# Designing a minibinder against a DUF192 domain-containing protein

The target was a DUF192 domain-containing protein from the Terrabacteria group.

Target sequence: MKEYYLLLGNKKIKIKKASKFLQRLIGLIGKKEFNYGLLFNNCNSIHTFFMRTEIDIIAFDNDNKIIYFKSKVPKNKILKIKNNLKDTSIIELPSNTIKNLNIGDKLTFKSK

Starting binder sequence: GLRRLYRRLERLDRELQELGGIRSPGFYYSPEDLAEAAKENLGKEIEVDNADDSPEERAKVRREVAILRERGRVIIEIVAAQ

Here is the predicted structure of the unmutated complex.
């Protein structure tokens, strides 16, 4: 999995690019990392079914412009993003990560 | 056995991706935590936000919900078998 960092204000958050095998749930035994985000390209829908906690989400287009965001998305929800599937990416973040975002702001990613 | 359960899980995940792109299963801490969450929520309603009101979208959402529920059942079974 390729890793990036998302810059949010003065915070730097490790982002892991999700593959279809991040859905393999057994491989998460013993992981204590909860301070990273999951990036899904070509994705305009998320679910929080079976989550134990709330999450923050940011949806953005291929120019890295924010098109939607929501803090503290509750569990047991399907949330649709009204944007073209091929032009939409979603980041799932730990709850309370989002602060002072605006629609249209450009996300900055830093590789390594 | 466990092999069949993992194949079932992989099929369900593939079906979700085909319905509307990659769908996040969320963050997980351990298989036991995930199985407990599944047991707590399997029979509860899933709230859907911002879905279009077309017949096609409604059918798609119904299929997504069904797959998510079955995925939860398979996960519970996998954890119980270990």

All structures and effects on binding described here were computed, not measured.

## Design 1: A38I

The change A38I, in the binder's second helix, was predicted to be neutral. Alanine already rested against target F50, and isoleucine met the same ring without finding another partner. Hydrogen bonds appeared elsewhere, while binder A37 lost its own contact with target F50. The starting design remained the incumbent, the best so far and the basis for the next change.

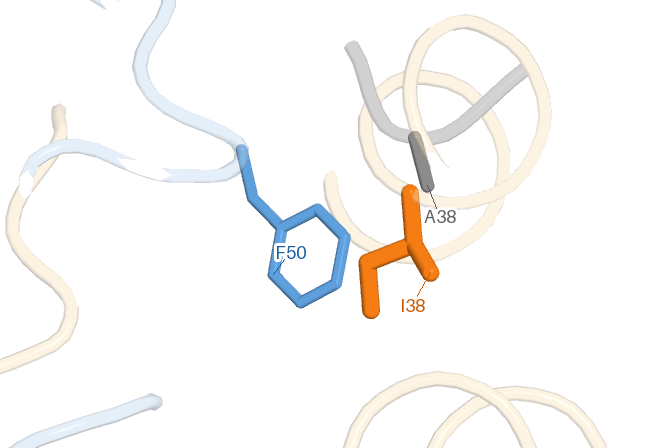
A38I beside target F50, with the old side chain in gray, the new one in orange and the target in blue. Throughout, dashed lines are the polar contacts of just the one model drawn; the discussion ignores those that don't recur across predictions.

## Design 2: F27I

Changing the binder's loop with F27I was also neutral in prediction. Phenylalanine had touched target L38, M51, I55 and L93, whereas isoleucine lay against target F34. Such an easy exchange of partners suggested that this part of the loop had more than one hydrophobic resting place. The incumbent was kept.

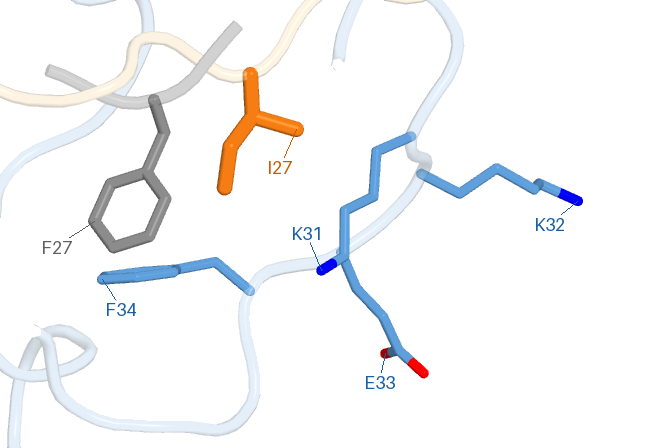
F27I near target K31, K32, E33 and F34, with the old binder superimposed on the new pose.

## Design 3: P25V

P25V, in the same loop, was predicted to be strongly deleterious and was discarded. Proline had lain against target H47, but the valine variant could not be placed reliably on the target. The two residues are similar in size, so the loss may have come from removing the ring with which proline restrains the backbone.

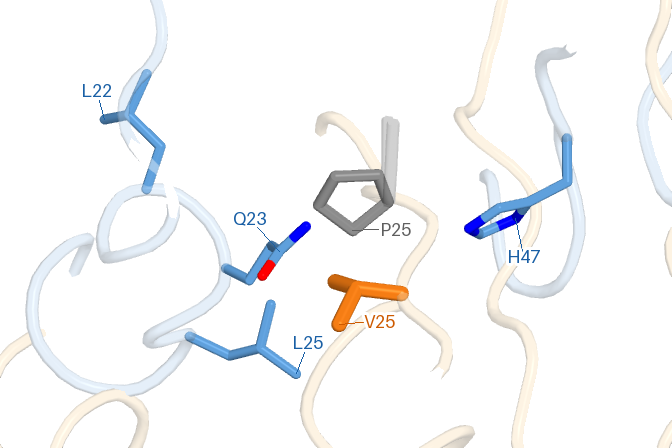
P25V overlaid on the earlier pose, with target L22, Q23, L25 and H47.

## Design 4: A37F

The prediction for A37F, in the second helix, was deleterious. Alanine had fitted against target F50 and R52. Phenylalanine kept F50, left R52 and reached target F49 and K75. These contacts did not explain the decline, although a bulky ring may have been awkward where a methyl group had sufficed. Alanine stayed.

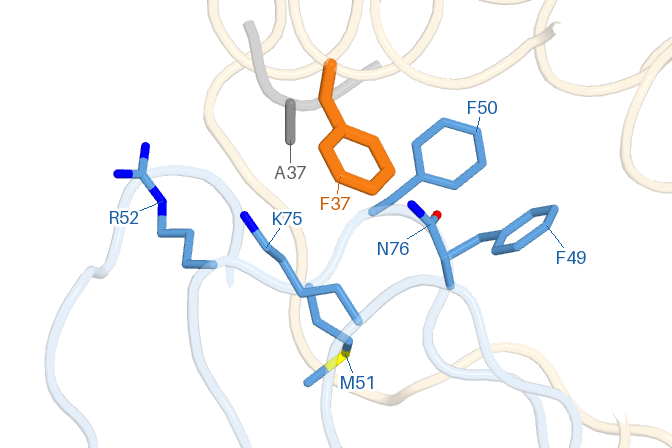
A37F among target F49, F50, R52 and K75.

## Design 5: L68M

In the third helix, L68M had a neutral predicted effect. Leucine had contacted target H47, F49 and I78, and methionine retained the first two, while new contacts formed elsewhere. Either hydrophobic side chain seemed adequate to cover this patch, and the incumbent kept its leucine.

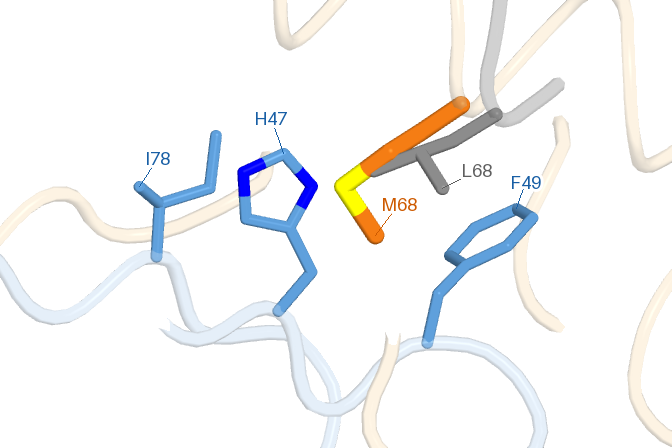
L68M with target H47, F49 and I78.

## Design 6: I22M

The loop change I22M was predicted to be beneficial. Isoleucine had only grazed target S45, whereas methionine lay across target S45, I46, H47 and I78. Binder S24 also gained contact with target H47, and binder N41 with target F50. In this setting, the longer, unbranched side chain probably reached the target's strands more easily. This design became the incumbent.

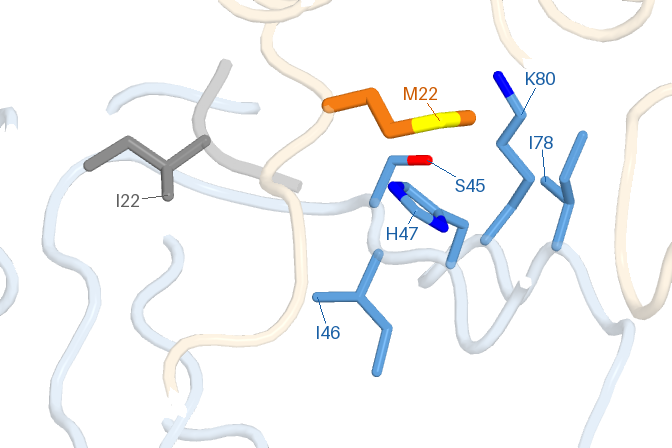
I22M with target S45, I46, H47 and I78, the old binder being superimposed on the new pose.

## Design 7: R71Q

R71Q, in the third helix, came out as strongly deleterious in the prediction. Arginine had made only glancing contact with target H47 and F49, yet with glutamine no dependable arrangement of the complex emerged. Such slight contacts did not account for the loss, a reminder that a seemingly peripheral residue need not be dispensable. Arginine was retained.

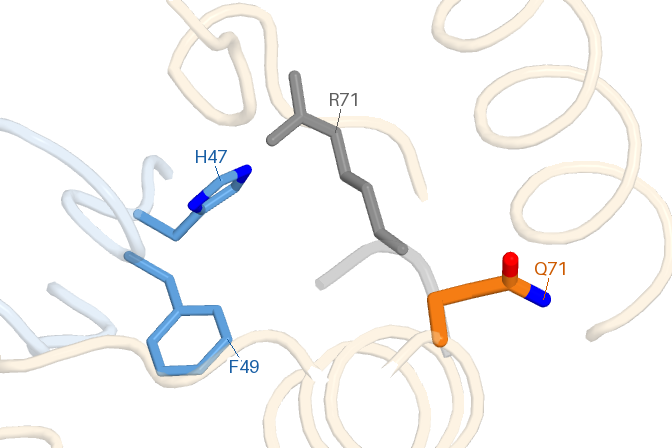
R71Q overlaid on the earlier pose, beside target H47 and F49.

## Design 8: V48E

A strongly deleterious effect was predicted for V48E, in the binder's strand. Valine had sat against target I78, between two binder residues that formed backbone hydrogen bonds to the target's strand. The variant's position on the target was uncertain. Burying a carboxylate against isoleucine would strip it of water without supplying a polar partner, a plausible cause of the loss. The change was dropped.

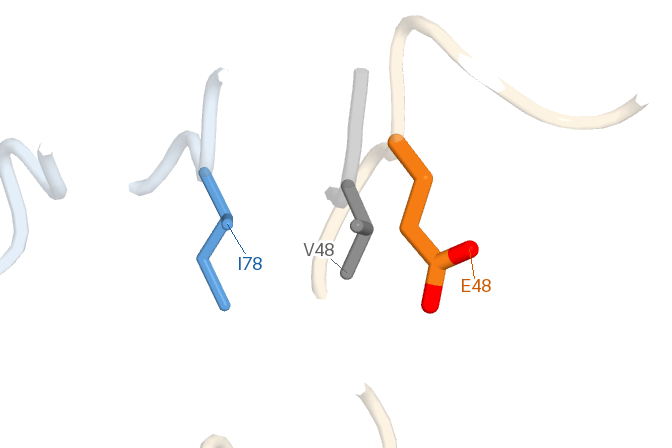
V48E next to target I78.

## Design 9: G26Q and E47Q

Together, G26Q in the loop and E47Q in the strand were predicted to be neutral. Glycine had only brushed the target, and its replacement touched target G27. At binder position 47, glutamine gave up the salt bridge to target K77 but preserved the backbone hydrogen bonds with target N76 and I78. The backbone pairing may have mattered more than the charge, though the two changes could also have offset each other. Neither was carried forward.

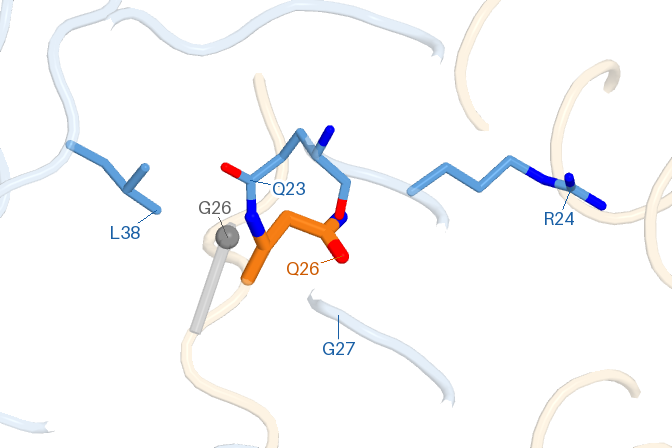
G26Q near target Q23, R24, G27 and L38.

## Design 10: E64K

Reversing a charge in the third helix with E64K was predicted to be strongly deleterious. Glutamate had formed a salt bridge with target K80, and the lysine variant yielded no trustworthy model of the complex. The likely explanation was that an attraction had become a repulsion between two positive side chains. The incumbent stood.

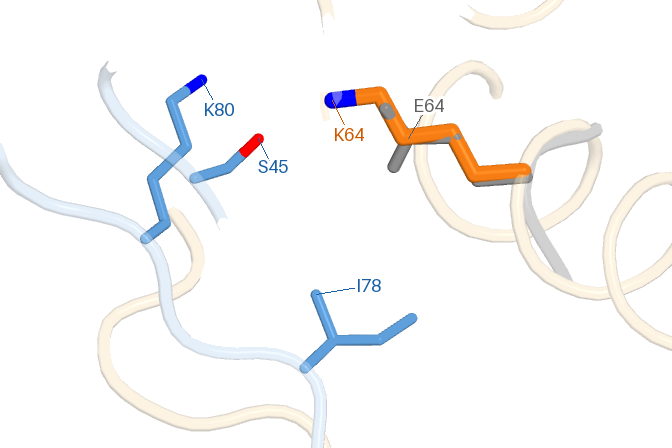
E64K with target S45, I78 and K80.

## Design 11: L34Q and D49E

Combining L34Q in the second helix with D49E in the strand was predicted to be strongly beneficial. Leucine had scarcely reached target L25, whereas glutamine settled against target F50. Glutamate preserved aspartate's salt bridge to target K77, its contact with L79 and its backbone bonds to I78 and K80. Longer by one methylene group, it also made a hydrogen bond to target Y68 and a salt bridge to target K70.

The binder shifted as well, moving its P25 from target H47 to target F40 and E92. Glutamate's reach offered an attractive explanation, but neither change was tested alone, so the credit could not be divided. Both entered the new incumbent.

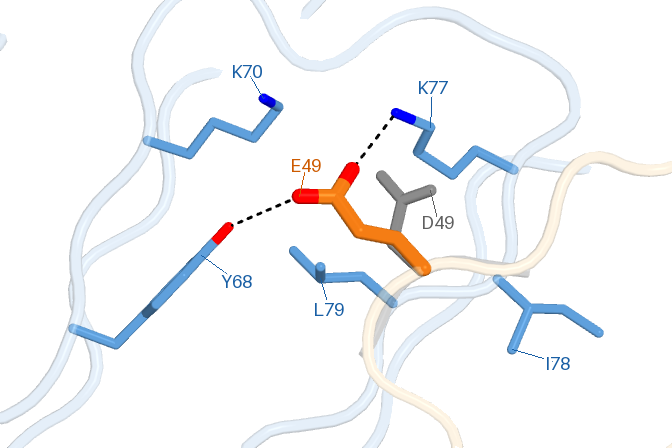
D49E among target Y68, K70, K77, I78 and L79.

## Design 12: N41S

N41S, in the second helix, was deleterious by prediction. Like asparagine, serine touched target F49 and hydrogen-bonded to its backbone, but it replaced packing against target N76 with a hydrogen bond. Farther away, binder R23 lost its backbone bond to target H47, and binder P25 left target F40 and E92. The cost may therefore have arisen indirectly, in the seating of the loop. Asparagine was kept.

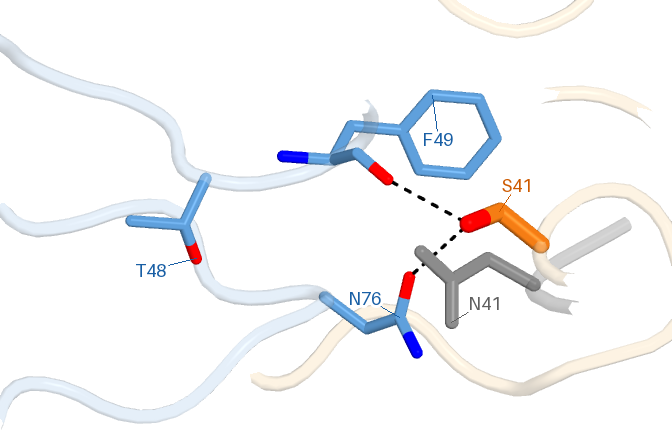
N41S beside target T48, F49 and N76.

## Design 13: M22L and F27N

The paired loop changes M22L and F27N gave a neutral prediction. Leucine held methionine's contacts with target S45, I46 and H47 but not I78. Phenylalanine had lain against target H47 and F50, whereas asparagine made a backbone hydrogen bond to target Q23. That bond, and a new contact between binder Y29 and target K32, may have compensated for the lost packing. The incumbent was unchanged.

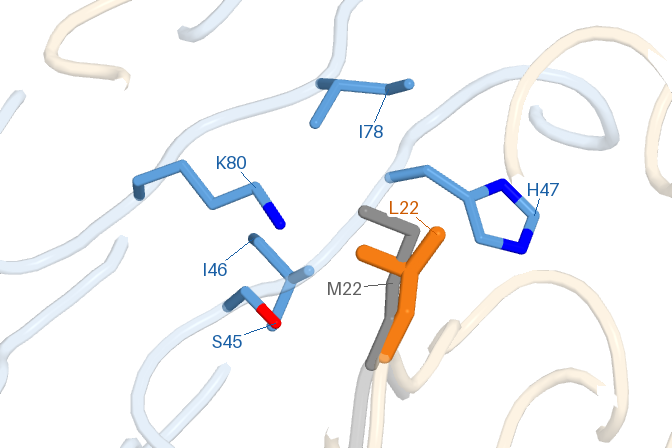
M22L with target S45, I46, H47 and I78.

## Design 14: Y28R

A beneficial effect was predicted for the loop change Y28R. Tyrosine had occupied a largely hydrophobic patch formed by target A18, L22, Q23, I26, L38 and F40. Arginine instead ran along target F34, Y36 and L38, hydrogen-bonded to the backbone of Y36 and formed a salt bridge with target E92.

Meanwhile, binder F27 left target H47 and F50 and took over the contacts with target A18, L22 and Q23. The loop thus appeared to gain a charge pair while keeping an aromatic ring on the hydrophobic patch. This design became the incumbent.

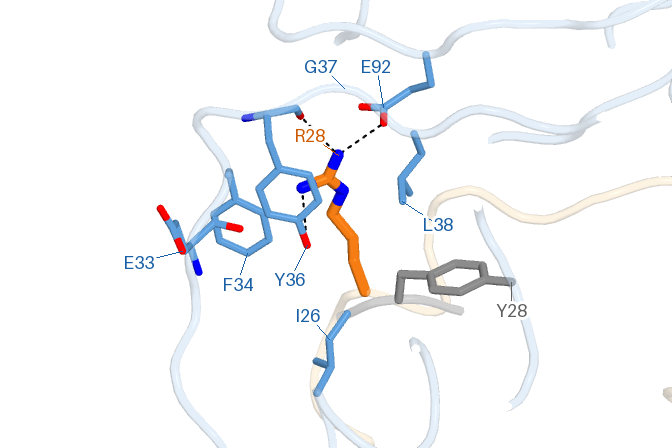
Y28R among target F34, Y36, L38 and E92.

## Design 15: R23M

R23M, also in the loop, was predicted to be neutral. Arginine had contacted target F40 and C43 and paired its backbone with target S45 and H47. Methionine only skimmed the surface, and binder M22 lost much of its packing. New backbone bonds from binder G20 to target N44 and S45 possibly made up the difference. The change was not adopted.

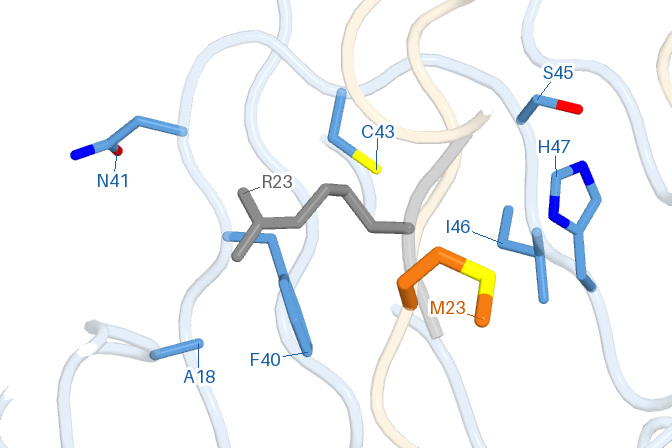
R23M near target F40, C43, S45 and H47.

## Design 16: M22I

Restoring the original loop residue with M22I was neutral in prediction. Isoleucine now reached target S45, I46, H47 and I78, just as methionine did, although binder S24 lost a hydrogen bond to target H47. Methionine's advantage in design 6 apparently depended on context, and the intervening changes may have brought the patch within reach of a shorter side chain. The incumbent kept methionine.

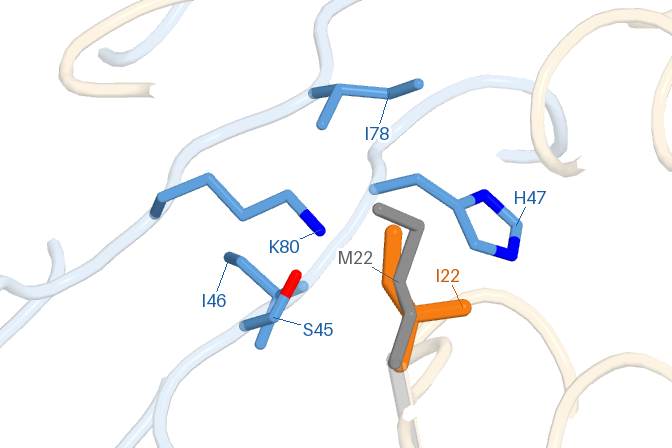
M22I beside target S45, I46, H47 and I78.

## Design 17: E36Y

For E36Y, in the second helix, the predicted effect was neutral. Glutamate had hardly met target R52. Tyrosine rested against that arginine, but the salt bridge from binder E40 to it disappeared. One interaction seemed to have been traded for another, and the change was set aside.

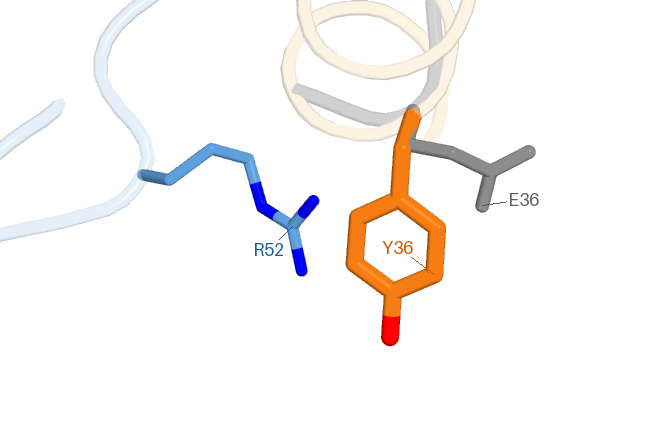
E36Y next to target R52.

## Design 18: E57D

Shortening an acidic side chain in the third helix with E57D was predicted to be neutral. Glutamate had formed a salt bridge with target K80, whereas aspartate made no persistent contact. This bridge appeared expendable, perhaps because binder E64 engaged the same lysine. The incumbent was retained.

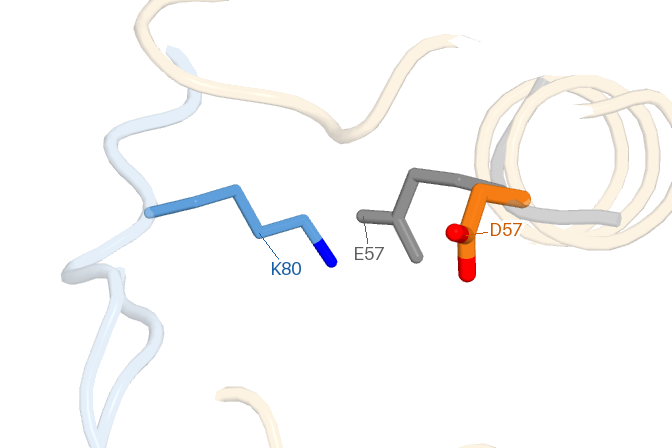
E57D with target K80.

## The final design

Design 14 was the best overall. It carried I22M, Y28R, L34Q and D49E, which together were predicted to be strongly beneficial relative to the start, and its interface was modelled with confidence.

Final binder sequence: GLRRLYRRLERLDRELQELGGMRSPGFRYSPEDQAEAAKENLGKEIEVENADDSPEERAKVRREVAILRERGRVIIEIVAAQ

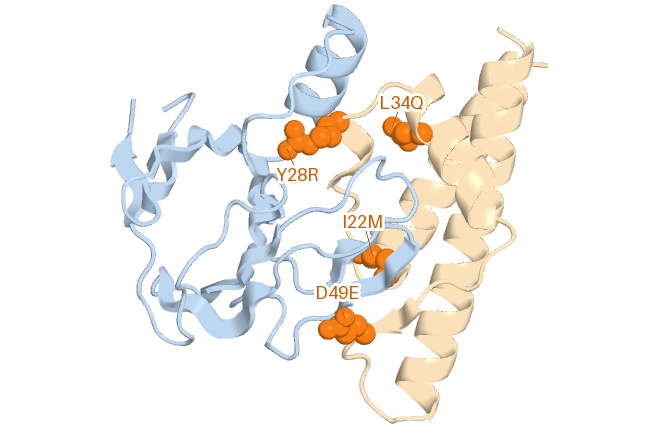
The final complex, with the target in pale blue, the binder in pale orange and the side chains that differ from the start as orange spheres.

## What this target wants from a binder

The predictions favored a binder strand, at positions 47 to 49, that paired its backbone with target N76, I78 and K80. They called for a nonpolar side chain at binder 48, against target I78, and an acidic one at binder 64, facing target K80. Glutamate at binder 49 reached target Y68, K70 and K77, and was favored jointly with glutamine at 34.

In the binder's loop, the preferred arrangement had proline at 25 and arginine at 28, opposite target E92. Position 22 suited a hydrophobic side chain able to reach target S45, I46 and H47, with methionine and isoleucine equivalent in the final setting. Binder F27 covered the patch around target L22, although it had been replaceable in earlier poses. Around target F49 and F50, the binder's helices fared well with a small residue at 37, asparagine at 41 and leucine or methionine at 68.

The predictions argued most strongly against the binder changes P25V, V48E, E64K and, for no evident reason, R71Q, and more moderately against A37F and N41S. Extra bulk at binder 36 or 38 brought no predicted gain.